Minibinder variants against antirestriction protein ArdA

The target was antirestriction protein ArdA from Cytophagales, possibly a single domain of it: MNLKAKCSETATMSSYLTILELIARVRLGKEVEQWLSYVQEAESAFIRWLSIGKDKNQFIVTYFESFDEGDEGFHDVHEFSVLDPEDAPYGTGYEFDSVEEALAFATEAYGASIDKFVAGGMIYTEYAKHFLHPPM

The starting binder and first template: VRPLRGDDWSDAQRRRIEALAQLGIDEGWTPRAMRAFLRREVPDPALAKFIQSLFRLKQYELARAQ

A model of the two together, with the target as the first chain:
Amino acid sequence: MNLKAKCSETATMSSYLTILELIARVRLGKEVEQWLSYVQEAESAFIRWLSIGKDKNQFIVTYFESFDEGDEGFHDVHEFSVLDPEDAPYGTGYEFDSVEEALAFATEAYGASIDKFVAGGMIYTEYAKHFLHPPM
Amino acid sequence: VRPLRGDDWSDAQRRRIEALAQLGIDEGWTPRAMRAFLRREVPDPALAKFIQSLFRLKQYELARAQ
Repeated sequence: MNLKAKCSETATMSSYLTILELIARVRLGKEVEQWLSYVQEAESAFIRWLSIGKDKNQFIVTYFESFDEGDEGFHDVHEFSVLDPEDAPYGTGYEFDSVEEALAFATEAYGASIDKFVAGGMIYTEYAKHFLHPPM
Repeated sequence: VRPLRGDDWSDAQRRRIEALAQLGIDEGWTPRAMRAFLRREVPDPALAKFIQSLFRLKQYELARAQ
């Protein structure tokens, strides 16, 4: 009989991809995402985050800065307003020939952690975790 | 199919975009109220998000100016 361990995982924590899962997903053209940081500035706050995906034969790192517009009922970071709608309405994109180059860029340029990517569409779990355990 | 970029709009569309973003400011709407308005009035989700983002940026800039 399988114990119901999924209850504890889904309640409070994000499911981070292993390095092998990360590389496999991106090579197959499945997006991955990472919460980088939360920035408090006076009466406003915003989220730095990024995604890695594939378009045709190129791997795309896309960097986002989104206003924190969430609450207990709204965690969809993808729907949050962007800080630079005129210049980067869909984030700032960078193209690479390999997943390895894309990951190196995400790490070097934006401080990404190889072990803190989530599957595409799952960034809301990072927001929910932050909402429960806000930084001081 | 890619969402529209900010620099792909005509001058007439840009004026409408600015007018809708400014309307939310003039009415003193919250981001939630603005999103609800745009969901009703702007069928294109990418355009609605762009206008929402301009509105939010206007709010932020006004708050910083105080």

Nothing was measured in the lab; every structure and outcome was a computed prediction.

The first variant was P31K+R56N. Binder Pro31 grazed target Glu69, while Arg56, in helix 3, lay against target Phe67, Glu69 and Ser81. This binder was predicted to underperform the template by far, and it could not be placed reliably. Asparagine probably lacked arginine's reach, though either mutation could have been responsible.

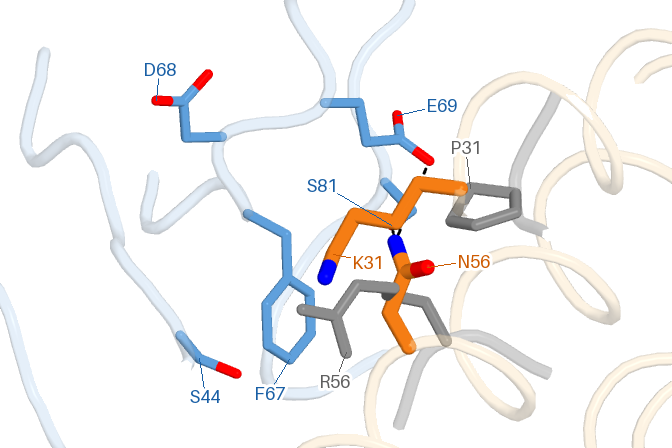
R56N+P31K by target Ser44, Phe67, Asp68, Glu69 and Ser81, with old side chains gray, new ones orange and target residues blue. Each close-up shows one of several predicted models, with close polar atoms joined by dashes; the text follows the consensus of the predictions, so the two can differ.

R35L+Q52S replaced Arg35 in helix 2, which formed a salt bridge with target Glu69 and rested on Phe74, and Gln52 in helix 3, whose backbone hydrogen-bonded to target Ser81. The modelled interaction was weaker than the template's. Ser52 bonded to Ser81 and binder Arg56 gained a bridge to Glu69, but Leu35 had no lasting contact, suggesting that the long, charged side chain was missed.

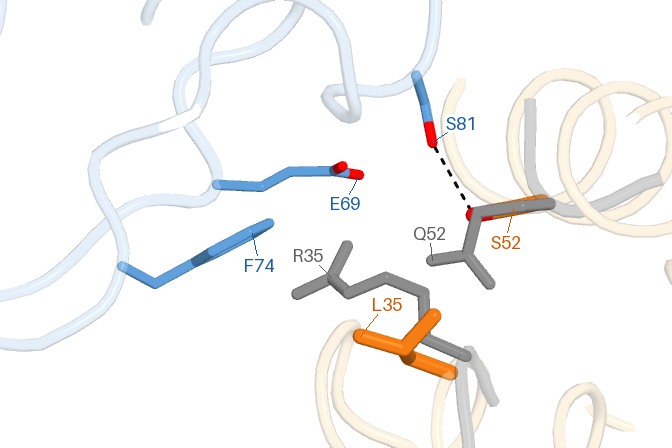
R35L+Q52S with target Glu69, Phe74 and Ser81.

L4P+L54V changed Leu4 in the N-terminal loop, whose backbone bonded to target Tyr90, and Leu54 in helix 3, which touched target Pro85. Predicted binding was essentially unaffected, and the template stayed. Val54 still met Pro85, whereas Pro4 only brushed target Pro89 and Tyr90. New contacts from binder Arg5 and Gly6 to target Pro89 and Glu86 may have compensated.

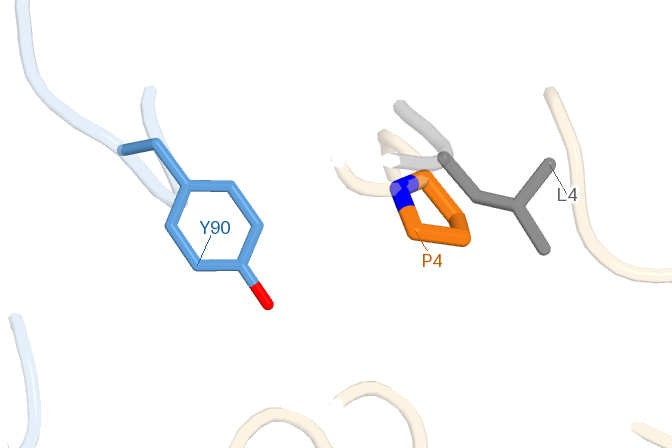
L4P beside target Tyr90.

R2Y+R56P altered Arg2, a loop residue without a regular partner, and Arg56, which lay across target Phe67, Glu69 and Ser81. The mutations greatly lowered predicted affinity and left the binding mode uncertain. Proline would both remove the arginine's contacts and be likely to distort helix 3.

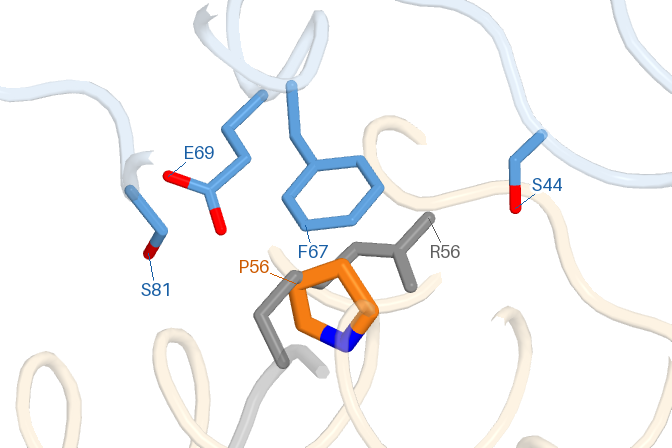
R56P with target Ser44, Phe67, Glu69 and Ser81.

S53N+L57K fell in helix 3. Both old residues touched target Pro85, and Ser53 also met target Ser81 and bonded to the Val82 backbone. The computed interaction strengthened, and this variant became the template. Asn53 kept that bond and also packed against Val82, while Lys57 hardly reached Pro85. Binder Lys49 and Gln52 gained hydrogen bonds along target Glu79 to Ser81, perhaps outweighing the salt bridges lost by binder Arg14 and Arg32.

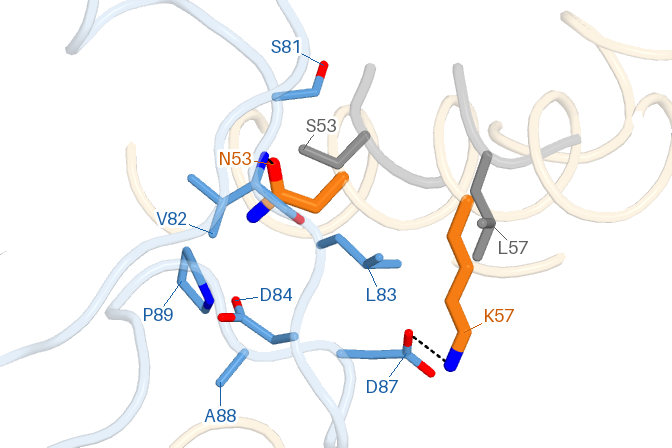
S53N+L57K with target Ser81 to Asp84 and Asp87 to Pro89.

R5K+Y60R changed the unengaged loop residue Arg5 and, in helix 3, Tyr60, which hydrogen-bonded to target Glu41 and sat among Ser44, Phe46, Phe67 and Leu83. The binder was predicted to fall far short of the template, with no dependable placement. A charged side chain probably suited this largely nonpolar patch poorly.

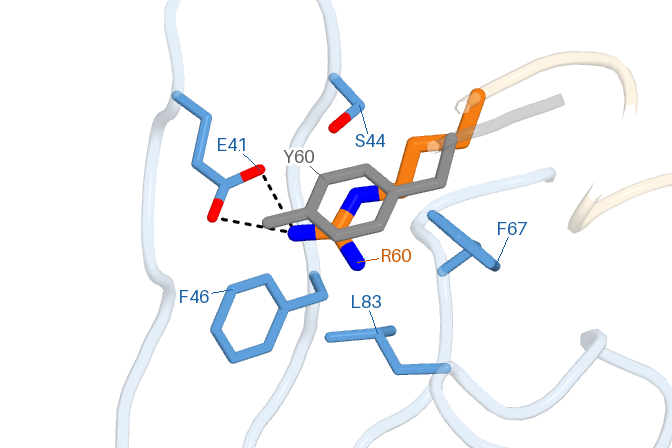
Y60R among target Glu41, Ser44, Phe46, Phe67 and Leu83.

R35W+Y60L replaced the same tyrosine along with Arg35, the partner of target Glu69 and Phe74. The predicted interaction was much weaker than the template's, and its geometry was unresolved. Leucine lacks tyrosine's ring and hydroxyl, and tryptophan cannot form a salt bridge, so both could have contributed.

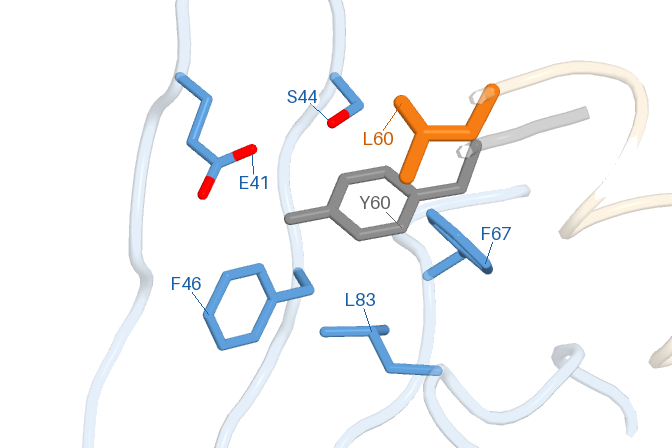
Y60L among target Glu41, Ser44, Phe46, Phe67 and Leu83.

R35M+Q52E again changed Arg35, together with Gln52, now hydrogen-bonded to target Ser81 and the Glu79 backbone. Binding was predicted to be strongly disfavoured. Met35 only skimmed target Glu69 and Glu79, while Glu52 kept the Ser81 bond but sat near Glu69. Charge repulsion likely compounded the loss of the salt bridge.

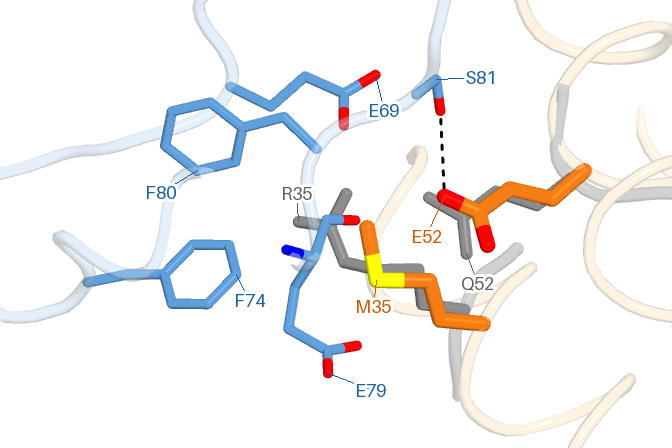
Q52E+R35M with target Glu69, Phe74, Glu79, Phe80 and Ser81.

V1G+P31I changed the terminal Val1, which had no stable contact, and Pro31 in helix 2, which leaned on target Glu69. The pair raised predicted affinity greatly and was carried forward. Ile31 stayed against Glu69, and Gly1 lightly touched target Tyr94 to Phe96. Binder Arg2 gained a backbone bond with target Glu95, while binder Pro3 and Leu4 settled on target Tyr94 and Ile60. Glycine's flexibility may have let the terminus lie along this strand, though its effect was not separated from that of Ile31.

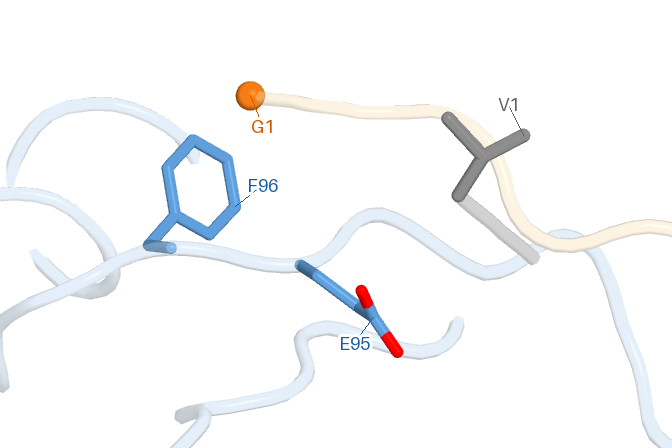
V1G by target Glu95 and Phe96, with the old binder laid onto the new pose.

P3S+Q52K replaced Pro3, which rested on target Tyr94, and Gln52, bonded to target Glu79 and Ser81. The modelled interaction weakened sharply. Lys52 kept both bonds and added a salt bridge to target Glu69, but the binder shifted. Ser3 merely grazed target Thr92, and the loop lost its backbone bonds to target Gly93 and Glu95, which probably cost more than the bridge returned.

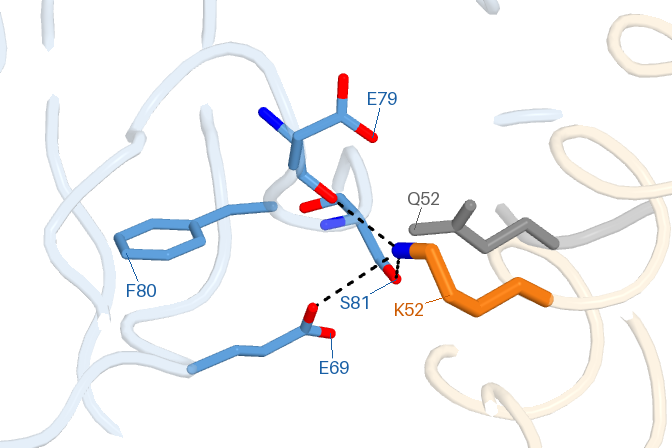
Q52K with target Glu69, Glu79, Phe80 and Ser81.

L4V+D7P lay in that loop. Leu4 touched target Ile60, Gly93 and Glu95 and paired with the Gly93 backbone, while Asp7 scarcely met target Pro89. This binder was predicted to outbind the template and replaced it. Val4 kept the backbone bond and lay along target Gly93 to Glu95, and Pro7 packed against Pro89. Valine's preference for extended backbones and proline's rigidity may both have steadied the loop.

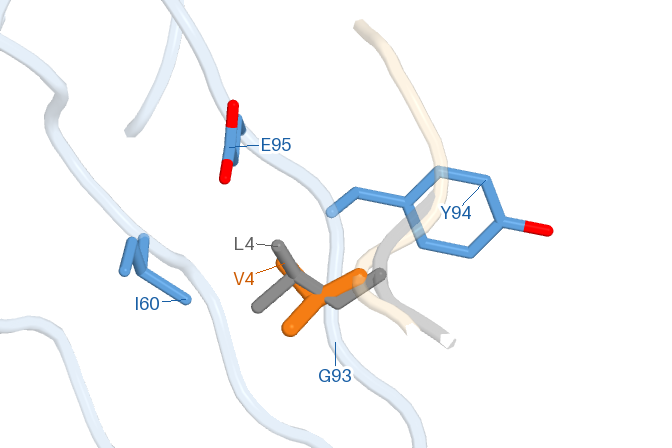
L4V with target Ile60, Gly93, Tyr94 and Glu95.

G6W+P7M changed Gly6, which had no consistent contact, and Pro7, the partner of target Pro89. The computed interaction was far weaker than the template's. Trp6 only brushed target Glu86, Met7 found no partner, and the backbone bonds to target Gly93 and Glu95 disappeared. The glycine and proline had plausibly shaped the loop for strand pairing.

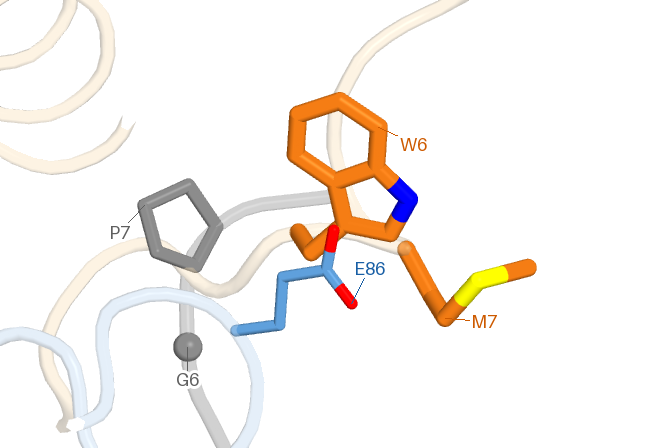
G6W+P7M by target Glu86, with the old binder laid onto the new pose.

K49M+F50A altered helix 3, where Lys49 bonded to the backbone of target His78 and Phe80, Phe50 touched target Asp87, and both met target Pro89. Predicted binding was about the same, and the template was retained. Met49 made only glancing contacts, while Ala50 still reached Pro89. The contacts did not explain why losing the hydrogen bonds cost so little.

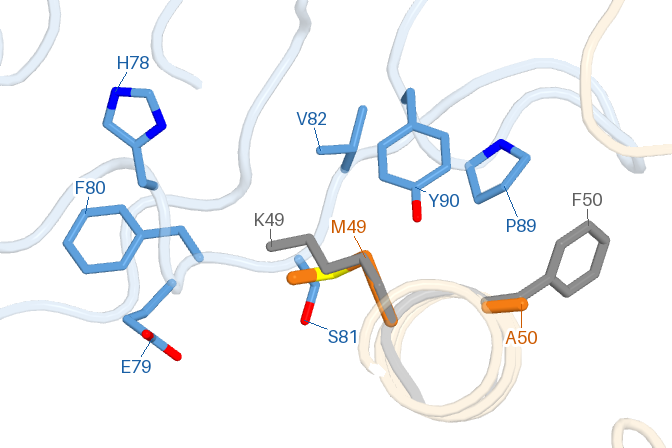
K49M+F50A with target His78 to Val82, Pro89 and Tyr90.

R2V+R35I removed two arginines. Arg2 hydrogen-bonded to target Gln58 and held Glu95 by a salt bridge and a backbone bond, while Arg35 engaged target Glu69 and Phe74. The mutations lowered predicted affinity. Val2 kept only the backbone bond and Ile35 had no steady contact, so the lost salt bridges were a likely cause.

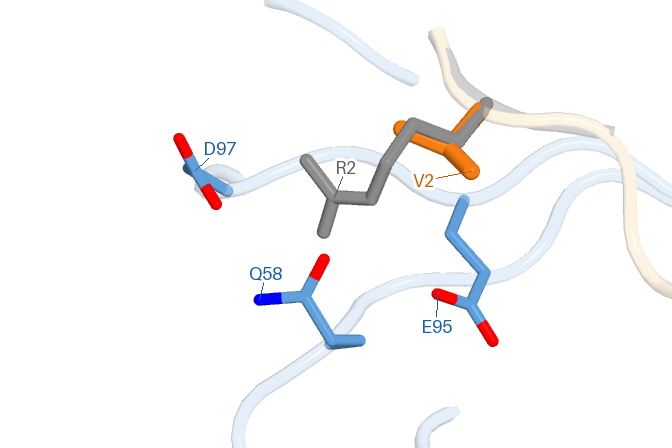
R2V with target Gln58, Glu95 and Asp97.

R2Q+R56L changed the same Arg2 along with Arg56, which bridged to target Glu69 and lay on Phe67 and Ser81. The predicted interaction weakened severely, and no trustworthy arrangement emerged. Neither new residue is charged, which presumably hurt on this acidic surface.

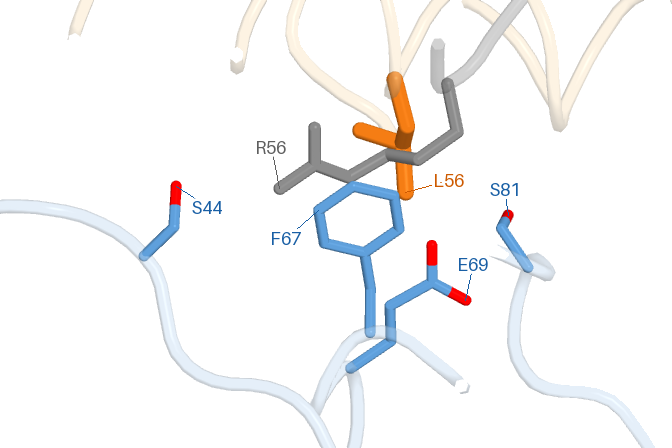
R56L with target Ser44, Phe67, Glu69 and Ser81.

R2L+R35H again replaced the arginines paired with target Glu95 and Glu69. This binder was predicted to underperform the template by a wide margin. Leu2 retained just the backbone bond, and His35 faintly touched target Glu79. Histidine, shorter and mostly neutral, seemed a poor substitute for arginine, but the contacts did not show why the drop exceeded that of R2V+R35I.

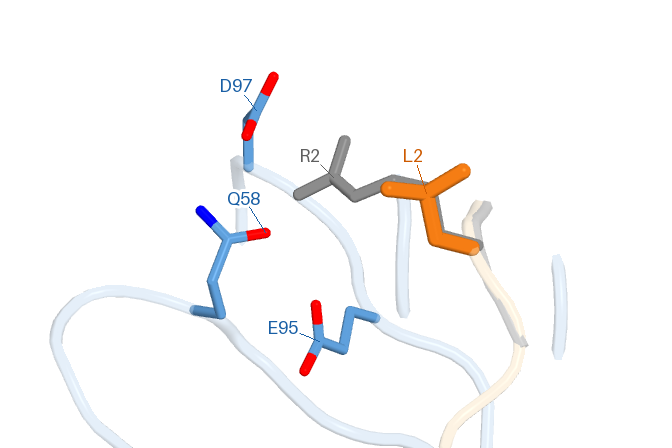
R2L with target Gln58, Glu95 and Asp97.

D8N+F50A changed Asp8, a loop residue without a stable contact, and Phe50, which lay on target Asp87 and Pro89. The modelled interaction roughly matched that of the template, which was kept. Neither new residue engaged the target consistently. As with K49M+F50A, the phenyl ring appeared dispensable.

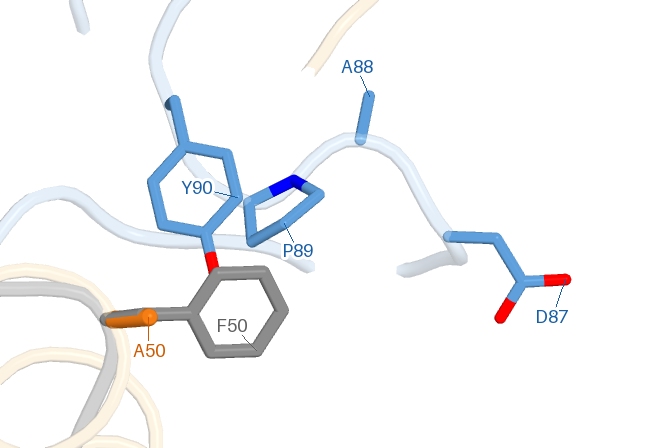
F50A with target Asp87, Ala88, Pro89 and Tyr90.

The best design carried V1G+L4V+D7P+P31I+S53N+L57K and was predicted, with a confidently modelled interface, to bind far better than the start: GRPVRGPDWSDAQRRRIEALAQLGIDEGWTIRAMRAFLRREVPDPALAKFIQNLFRKKQYELARAQ

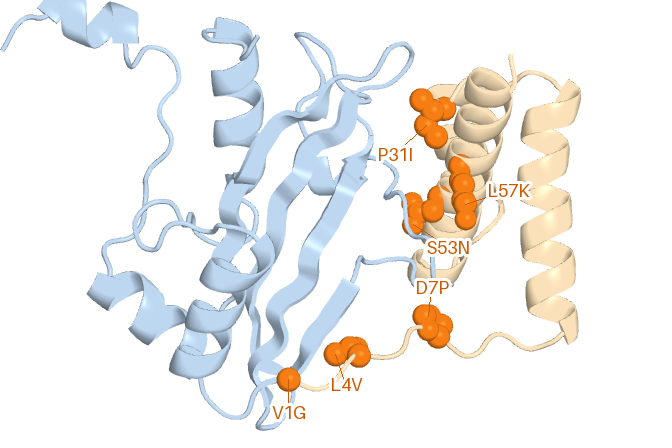
The final complex, with the target pale blue, the binder pale orange and side chains that differ from the start as orange spheres.

Overall, the predictions favoured a binder with arginines at 35 and 56, pairing with target Glu69 and lying on Phe74 and Phe67, and a tyrosine at 60, covering target Phe46, Phe67 and Leu83 while bonding to Glu41. They also favoured neutral amides at binder positions 52 and 53 for hydrogen bonds to target Glu79, Ser81 and Val82. The preferred N-terminus had Gly1, Arg2, Pro3 and Val4 running along the target strand at Gly93 to Glu95, with Gly6 and Pro7 further along the loop. Ile31 and Lys57 accompanied gains, and binder positions 49, 50 and 54 tolerated the substitutions tried.

The predictions argued against replacing the binder's Arg35, Arg56 or Tyr60, placing an acid near target Glu69, or disturbing the loop's backbone pairing. Because every variant carried two mutations, these preferences for single positions remained inferences, particularly for Arg2, which was only ever changed alongside Arg35 or Arg56.